The target is a response regulatory domain-containing protein from Sphingobacterium.

Target sequence: MKKTIVVCDDDKEILNAFSLVLENHYTIVISVANSLVLTEVLDTMNADILFLDIHMHARNGDMILRDLKSSAKYDKLPVIMMSGHIDGRRISLECGAEGFLAKPFELTDLENYIRRFVYESES

Starting nanobody (VHH), numbered sequentially along the chain: QVQLQESGGGLVQPGGSLRLSCAASGFTFSSSYMYWVRQAPEKGLEWVSTISSDGGNTYYKDSVKGRFTVSRDNAKNTLYLQMNSLKPEDAAQYYCAKVDLIIEGSRVIGPDDDYRGQGTQVTVSS

A model of the two together, with the target as the first chain:
């Protein structure tokens, strides 16, 4: 069964990197450039993990994460926050994220989160 | 053709209340997520609230949580926003919105287009 990775970031270079690195026969990458519709996308798809940028024009990721973690439907969804700002790691911890990717990040760090939260959680 | 018409704005004192309505046509309203957004001078477009297609899930910008209530009547194709305890910072042009999601294979194509009405003005001053 294919695993679904959702990435929400208004930076198209980030979205392209996720697709190029992660999409294959066993993995679907859903790229969301406008955070306004992220909740609708999550309600429509069975996401296995969410990568979520903190600072976006429509809705900021820390606010989205607080809403998701307060929801019985999504409180178990692993969320990895992303940020290039010095306070990003602190904000991610305060919001209850399962991990943090400082921008710029290495692709191996991204792959490690997917292995840890998507594949190892099944065993 | 998607059509959205907002109404119910007006002038109120701080602490007052308004109820906005949005009449929708040209699409299957009962299958669509609906959004309230607002635009104040120099702030650009700001998300206010989201409601799922059946009304079962509602989401609010933190600064309006507890004061605003989004609802819908799918039999009347109408979206509502009840705004209580209004503050000067809530003054804006309010729009209801629909966003088309296009999902093609492994990619989300869109949403780079949204549909909004003409908006309705909310003014908060003594």
């Amino acid at each position: 069964m294919k695993k679904t990775i959702v990435v929400c970031d208004d930076d198209k270079e980030i979205l392209n990197a996720f697709s190029l690195v992660l999409e294959n026969h066993y993995t679907i990458v859903i790229s969301v450039a406008n955070s306004l519709v992220l909740t609708e996308v999550l309600d429509t798809m069975n996401a296995d993990i969410l990568f979520l940028d903190i600072h976006m024009h429509a809705r900021n990721g820390d606010m989205i994460l607080r809403d998701l973690k307060s929801s019985a439907k999504y409180d178990k969804l692993p969320v990895i926050m992303m940020s290039g700002h010095i306070d990003g790691r602190r904000i991610s911890l305060e919001c209850g994220a399962e991990g943090f990717l400082a921008k710029p990040f290495e692709l191996t760090d991204l792959e490690n989160y997917i292995r840890r939260f998507v594949y190892e959680s099944e065993s | 053709q998607v059509q959205l018409q907002e109404s119910g704005g007006g002038l109120v004192q701080p602490g007052g209340s308004l109820r906005l309505s949005c009449a929708a046509s040209g699409f299957t309203f009962s299958s669509s997520y609906m959004y309230w957004v607002r635009q104040a001078p120099e702030k650009g477009l700001e998300w206010v609230s989201t409601i799922s297609s059946d009304g079962g899930n509602t989401y609010y910008k933190d600064s309006v949580k507890g004061r605003f209530t989004v609802s819908r009547d799918n039999a009347k194709n109408t979206l509502y926003l009840q705004m209580n305890s209004l503050k000067p910072e809530d003054a804006a042009q309010y729009y209801c919105a629909k966003v088309d999601l296009i999902i093609e294979g492994s990619r989300v194509i869109g949403p780079d287009d949204d549909y909004r009405g003409q908006g309705t003005q909310v003014t908060v001053s003594s």

All structures and binding effects described here come from computation rather than measurement.

In the predictions, V108G appears to compromise binding relative to the starting design. Binder Val108, in CDR3, rests against target Ser31, and the glycine mutant cannot be placed reliably on the target. Removing the side chain probably costs this packing and may also loosen the loop.

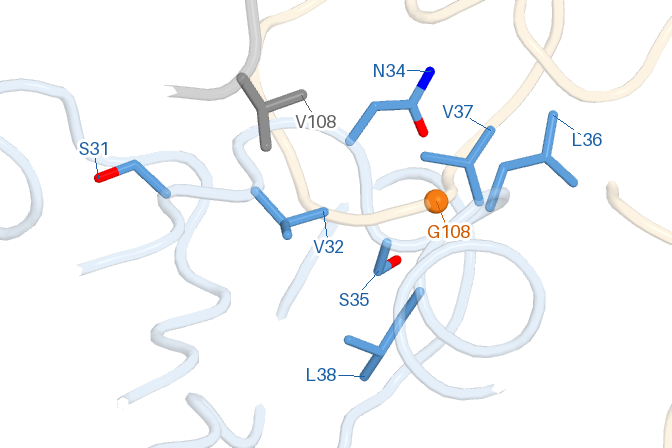
V108G is overlaid on the earlier pose near target Ser31, Asn34 and Val37, with the old side chain gray, the new one orange and target residues blue. Each close-up shows one of several predicted models, with close polar atoms joined by dashes; only those that persist from model to model count as bonds in the text.

Mutant Y33S is predicted to behave as a severely compromised binder. In CDR1, Tyr33 lies against target Glu40 and Asp43 and hydrogen-bonds to the latter. The mutant has no dependable pose; serine keeps a hydroxyl but presumably lacks the reach and surface of the ring.

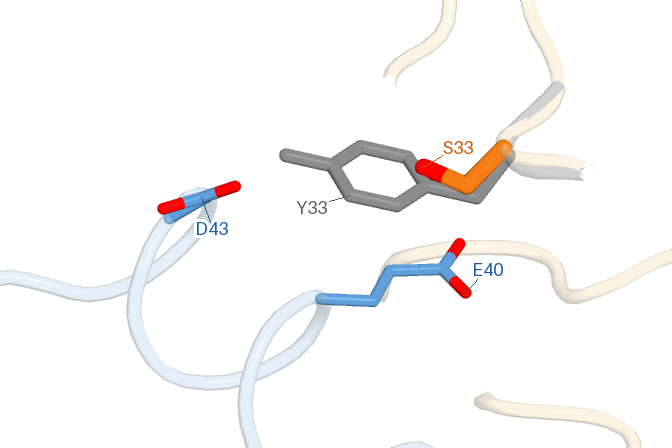
Y33S is overlaid on the earlier pose beside target Glu40 and Asp43.

The binder with Y33R is a much weaker predicted hit than the running best. Arginine might be expected to suit the acidic target residues that Tyr33 touches, yet no clear binding mode emerges. Opposite charge alone seems a poor substitute for the tyrosine's fit.

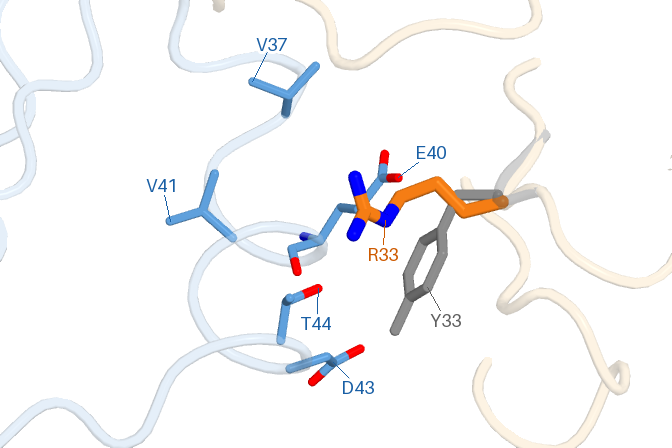
Y33R is overlaid on the earlier pose near target Glu40, Asp43 and Thr44.

Given Y33N, computed binding drops sharply. Asparagine can form hydrogen bonds but is probably too short to reproduce the tyrosine's contacts with target Glu40 and Asp43, and the mutant's placement is uncertain. The starting design remains the running best.

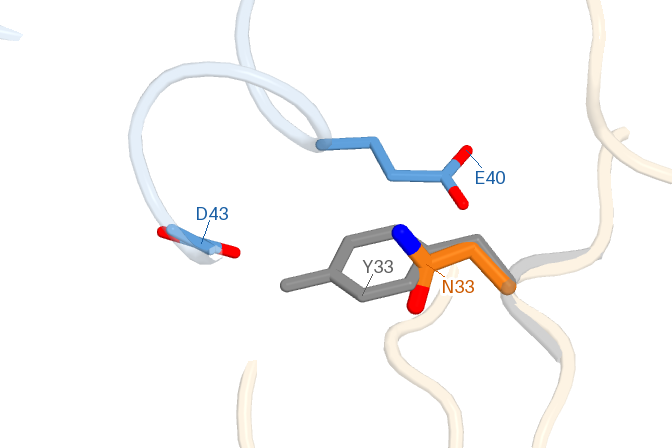
Y33N is overlaid on the earlier pose beside target Glu40 and Asp43.

The edit D113F greatly stabilizes the modelled complex. Asp113, in CDR3, makes no lasting contact with the target, whereas Phe113 packs against target Leu36. Covering this leucine with a nonpolar ring plausibly explains the gain, although the pose also shifts. Binder Asn57 gains a hydrogen bond to target Ser71, and binder Ser106 switches its hydrogen bond from target Glu23 to Ser19. Less favorably, binder Tyr35 loses its packing against target Leu36 and Val37, and binder Lys65 approaches the like-charged target Arg59. D113F is carried forward.

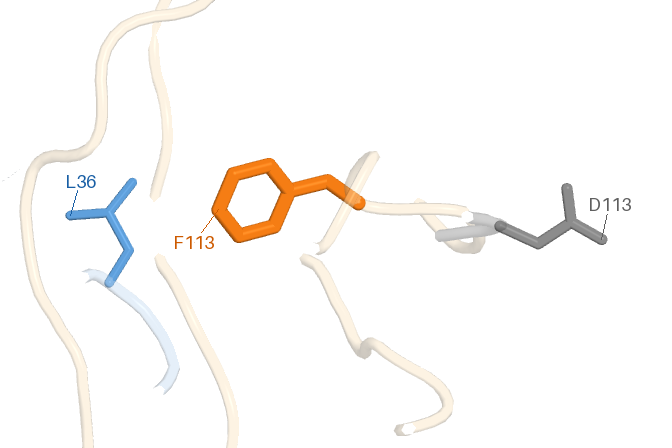
D113F is shown beside target Leu36, with the old binder overlaid on the new pose.

By computation, Y33R+S106N appears to compromise binding severely. In the running best, Tyr33 contacts target Thr39, Glu40 and Asp43 and retains its hydrogen bond to Asp43. Ser106, in CDR3, hydrogen-bonds to target Ser19 and pairs backbone to backbone with target Ser31. The double mutant yields no trustworthy pose. The earlier result for Y33R suggests that it could account for the loss, but the effect of S106N is not isolated.

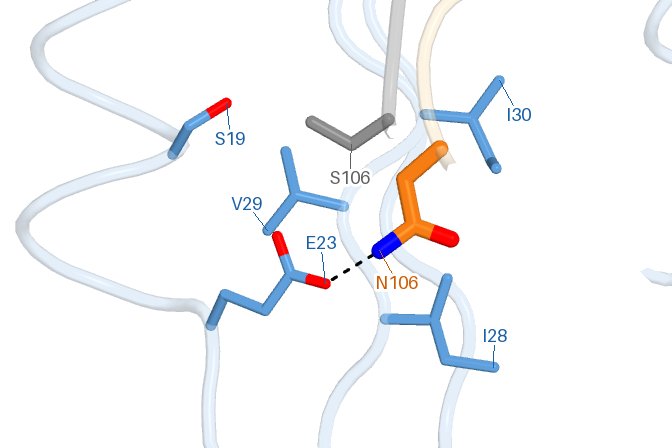
The S106N edit is shown near target Ser19, Glu23 and Val29.

Mutant Y35I behaves in the models as a greatly impaired binder. Tyr35, in CDR1, hydrogen-bonds to target Glu40, and isoleucine has no side-chain donor to offer this carboxylate. Loss of the bond is a likely cause, although the mutant's own contacts cannot be assigned.

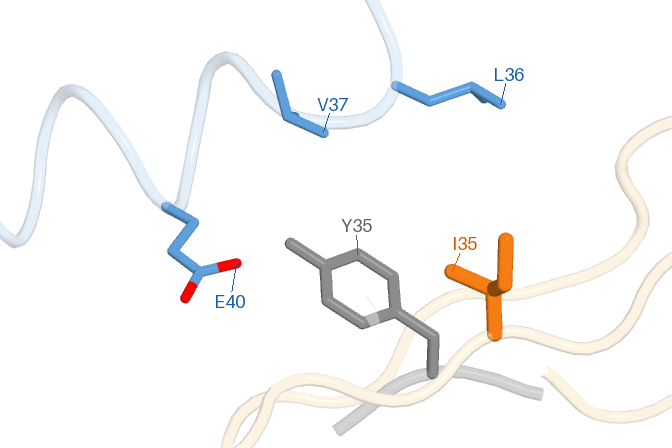
Y35I is shown with target Leu36, Val37 and Glu40.

The binder with Y35L is predicted to be a far weaker hit than the running best. Leucine likewise cannot supply the hydrogen bond to target Glu40, and the pose is again unresolved. Together, these two mutants suggest that hydrophobic bulk is insufficient here, even with target Leu36 and Val37 nearby. They do not separate the role of the tyrosine's hydroxyl from that of its ring.

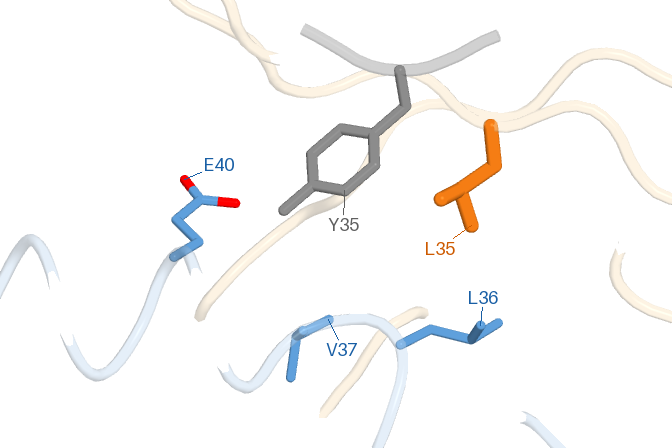
Y35L is shown with target Leu36, Val37 and Glu40.

Given Y33T, predicted binding drops. Binder Thr33 still touches target Glu40 but gives up the tyrosine's packing against Thr39 and Asp43 and its hydrogen bond to Asp43. The close approach of binder Lys65 to target Arg59 also disappears, evidently without making up the loss. The small, branched side chain seems to preserve only part of the ring's function.

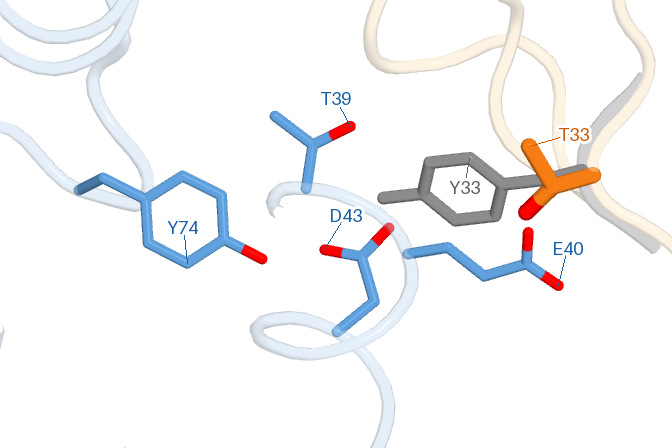
Y33T is shown with target Thr39, Glu40, Asp43 and Tyr74.

The edit T50R strongly destabilizes the modelled complex. Thr50, in CDR2, only grazes target Leu36, so lost contact explains little, and no reliable arrangement is found for the mutant. A long, charged side chain may be difficult to accommodate next to this nonpolar residue.

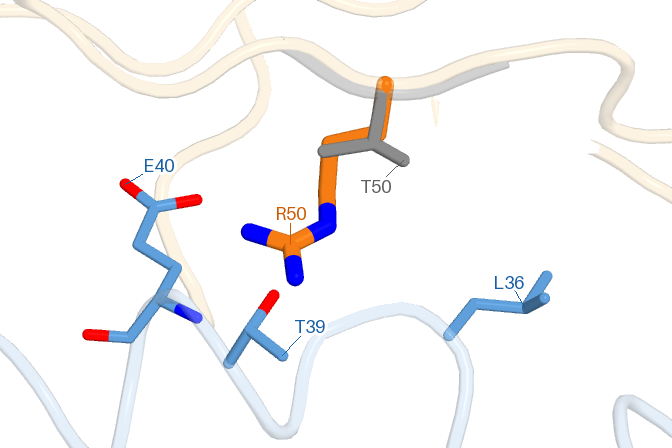
T50R is overlaid on the earlier pose near target Leu36, Thr39 and Glu40.

Modelled on the Phe113 background, Y33S appears to weaken binding greatly. The ring that spans target Thr39, Glu40 and Asp43 is removed, and serine again gives no convincing pose. The added contact at target Leu36 apparently does not make binder Tyr33 dispensable.

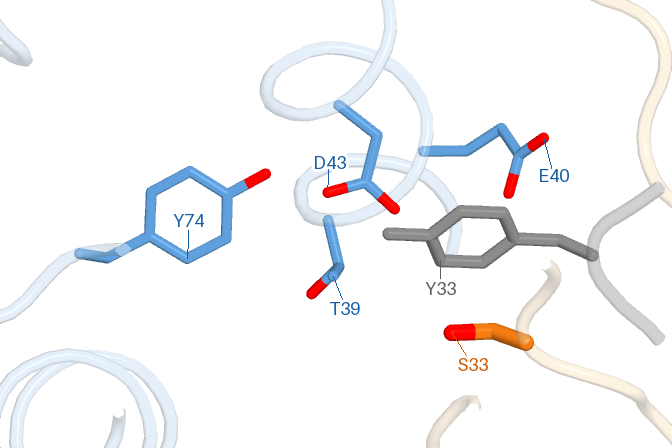
Y33S is shown with target Thr39, Glu40, Asp43 and Tyr74.

Mutant R107S is predicted to behave as an improved binder. Arg107, in CDR3, hydrogen-bonds to target Asn16, whereas Ser107 merely brushes target Ser31. These contacts do not explain the gain, although a smaller side chain might let the loop settle more easily. R107S joins D113F in the running best.

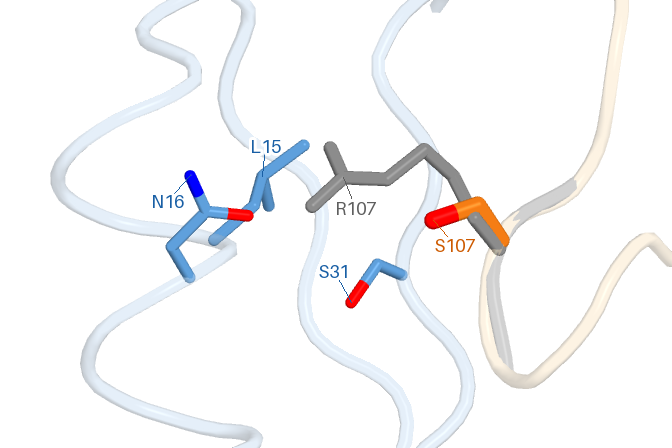
R107S is shown with target Leu15, Asn16 and Ser31.

The binder with S53R is computed to be a hit comparable to the running best. Ser53, in CDR2, has no persistent target contact, while Arg53 forms a salt bridge with target Asp43 and a hydrogen bond to target Thr44. The cost of desolvating and ordering a flexible arginine may offset these new interactions. This mutant is not carried forward.

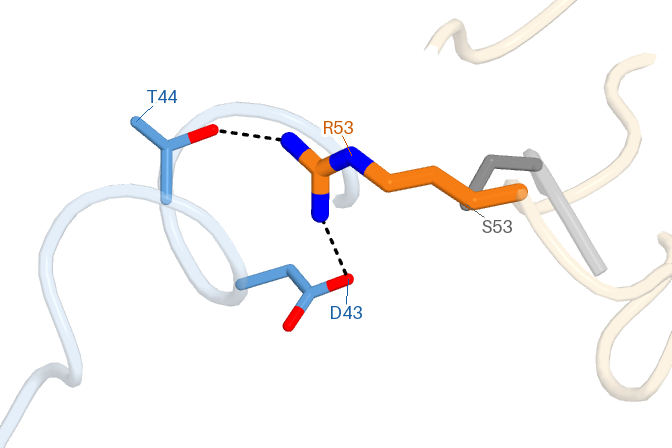
S53R is shown with target Asp43 and Thr44.

Given S53R+S106G, predicted binding rises. Binder Arg53 again reaches target Asp43 and Thr44, which Ser53 does not, and Gly106 keeps the backbone hydrogen bond that Ser106 makes with target Ser31. Because S53R alone is about neutral, S106G seems to make the difference, although whether it needs Arg53 is untested. Glycine may ease the backbone geometry of this pairing, but the unchanged contact offers no direct explanation. Both edits are carried forward.

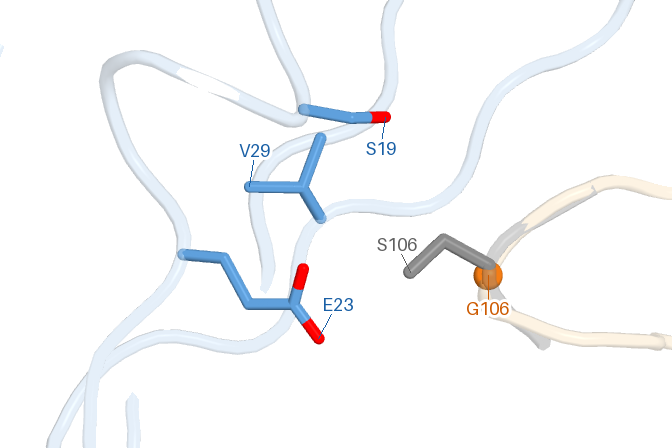
The S106G edit is shown near target Ser19, Glu23 and Val29.

The pair Y33T+G110I greatly destabilizes the modelled complex. In CDR3, Gly110 only skims target Asn34, whereas Ile110 packs against both Asn34 and Val37. Meanwhile, binder Thr33 retains only the contact with target Glu40, and binder Arg53 loses its salt bridge to target Asp43 and its hydrogen bond to Thr44. Binder Lys65 also no longer lies close to target Arg59. The losses around target Asp43 plausibly outweigh the new packing. Y33T alone is unfavorable on an earlier background, but G110I is never tested separately, so its share is unknown.

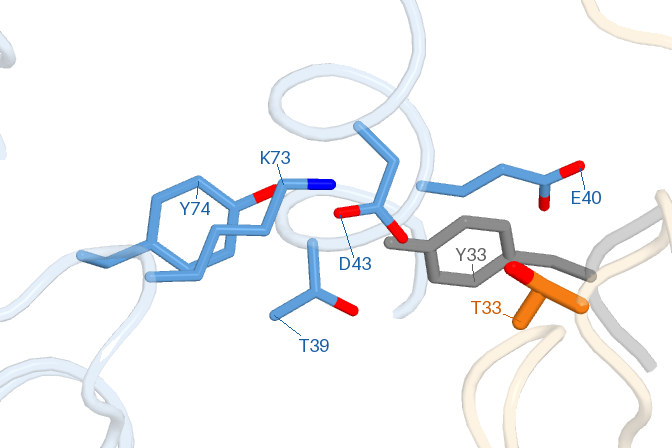
The Y33T edit is shown with target Thr39, Glu40, Asp43, Lys73 and Tyr74.

The overall best design carries S53R+S106G+R107S+D113F. It is predicted to bind far better than the starting design, and its interface is modelled with confidence.

Final sequence: QVQLQESGGGLVQPGGSLRLSCAASGFTFSSSYMYWVRQAPEKGLEWVSTISRDGGNTYYKDSVKGRFTVSRDNAKNTLYLQMNSLKPEDAAQYYCAKVDLIIEGGSVIGPDFDYRGQGTQVTVSS

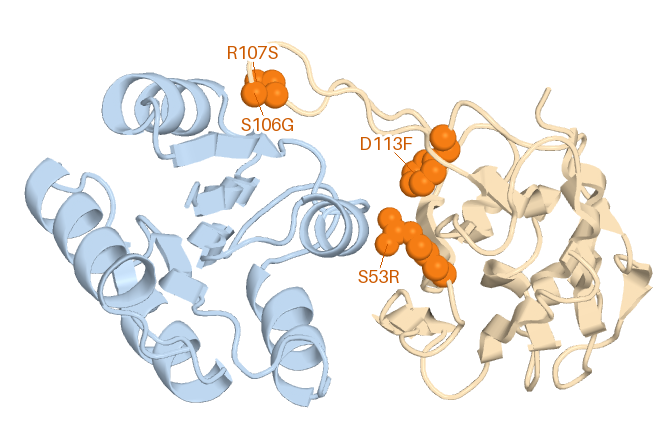
The whole final complex is shown with the target pale blue, the binder pale orange and the side chains that differ from the start as orange spheres.

Against this target, the predictions favor a binder that meets the acidic helix face with two CDR1 tyrosines. Tyr33 lies across target Thr39, Glu40 and Asp43 and hydrogen-bonds to Asp43, while Tyr35 hydrogen-bonds to Glu40. The neighboring nonpolar surface favors hydrophobic partners, most clearly phenylalanine at binder position 113 against target Leu36, which framework Trp47 also contacts. In CDR3, Val99 and Pro111 cover target Val37, Leu101 and Val108 meet target Val41, and Ile103 reaches target Ile30 and Met45, although of these only Val108 is tested by an edit.

The predictions also favor small residues at binder positions 106 and 107, in a stretch where Gly106 and Val108 pair with the backbone of target Ser31. Arginine at binder position 53 complements target Asp43 but brings no evident gain alone. The changes to avoid in the binder are small polar residues or arginine at 33, isoleucine or leucine at 35, arginine at 50 and glycine at 108.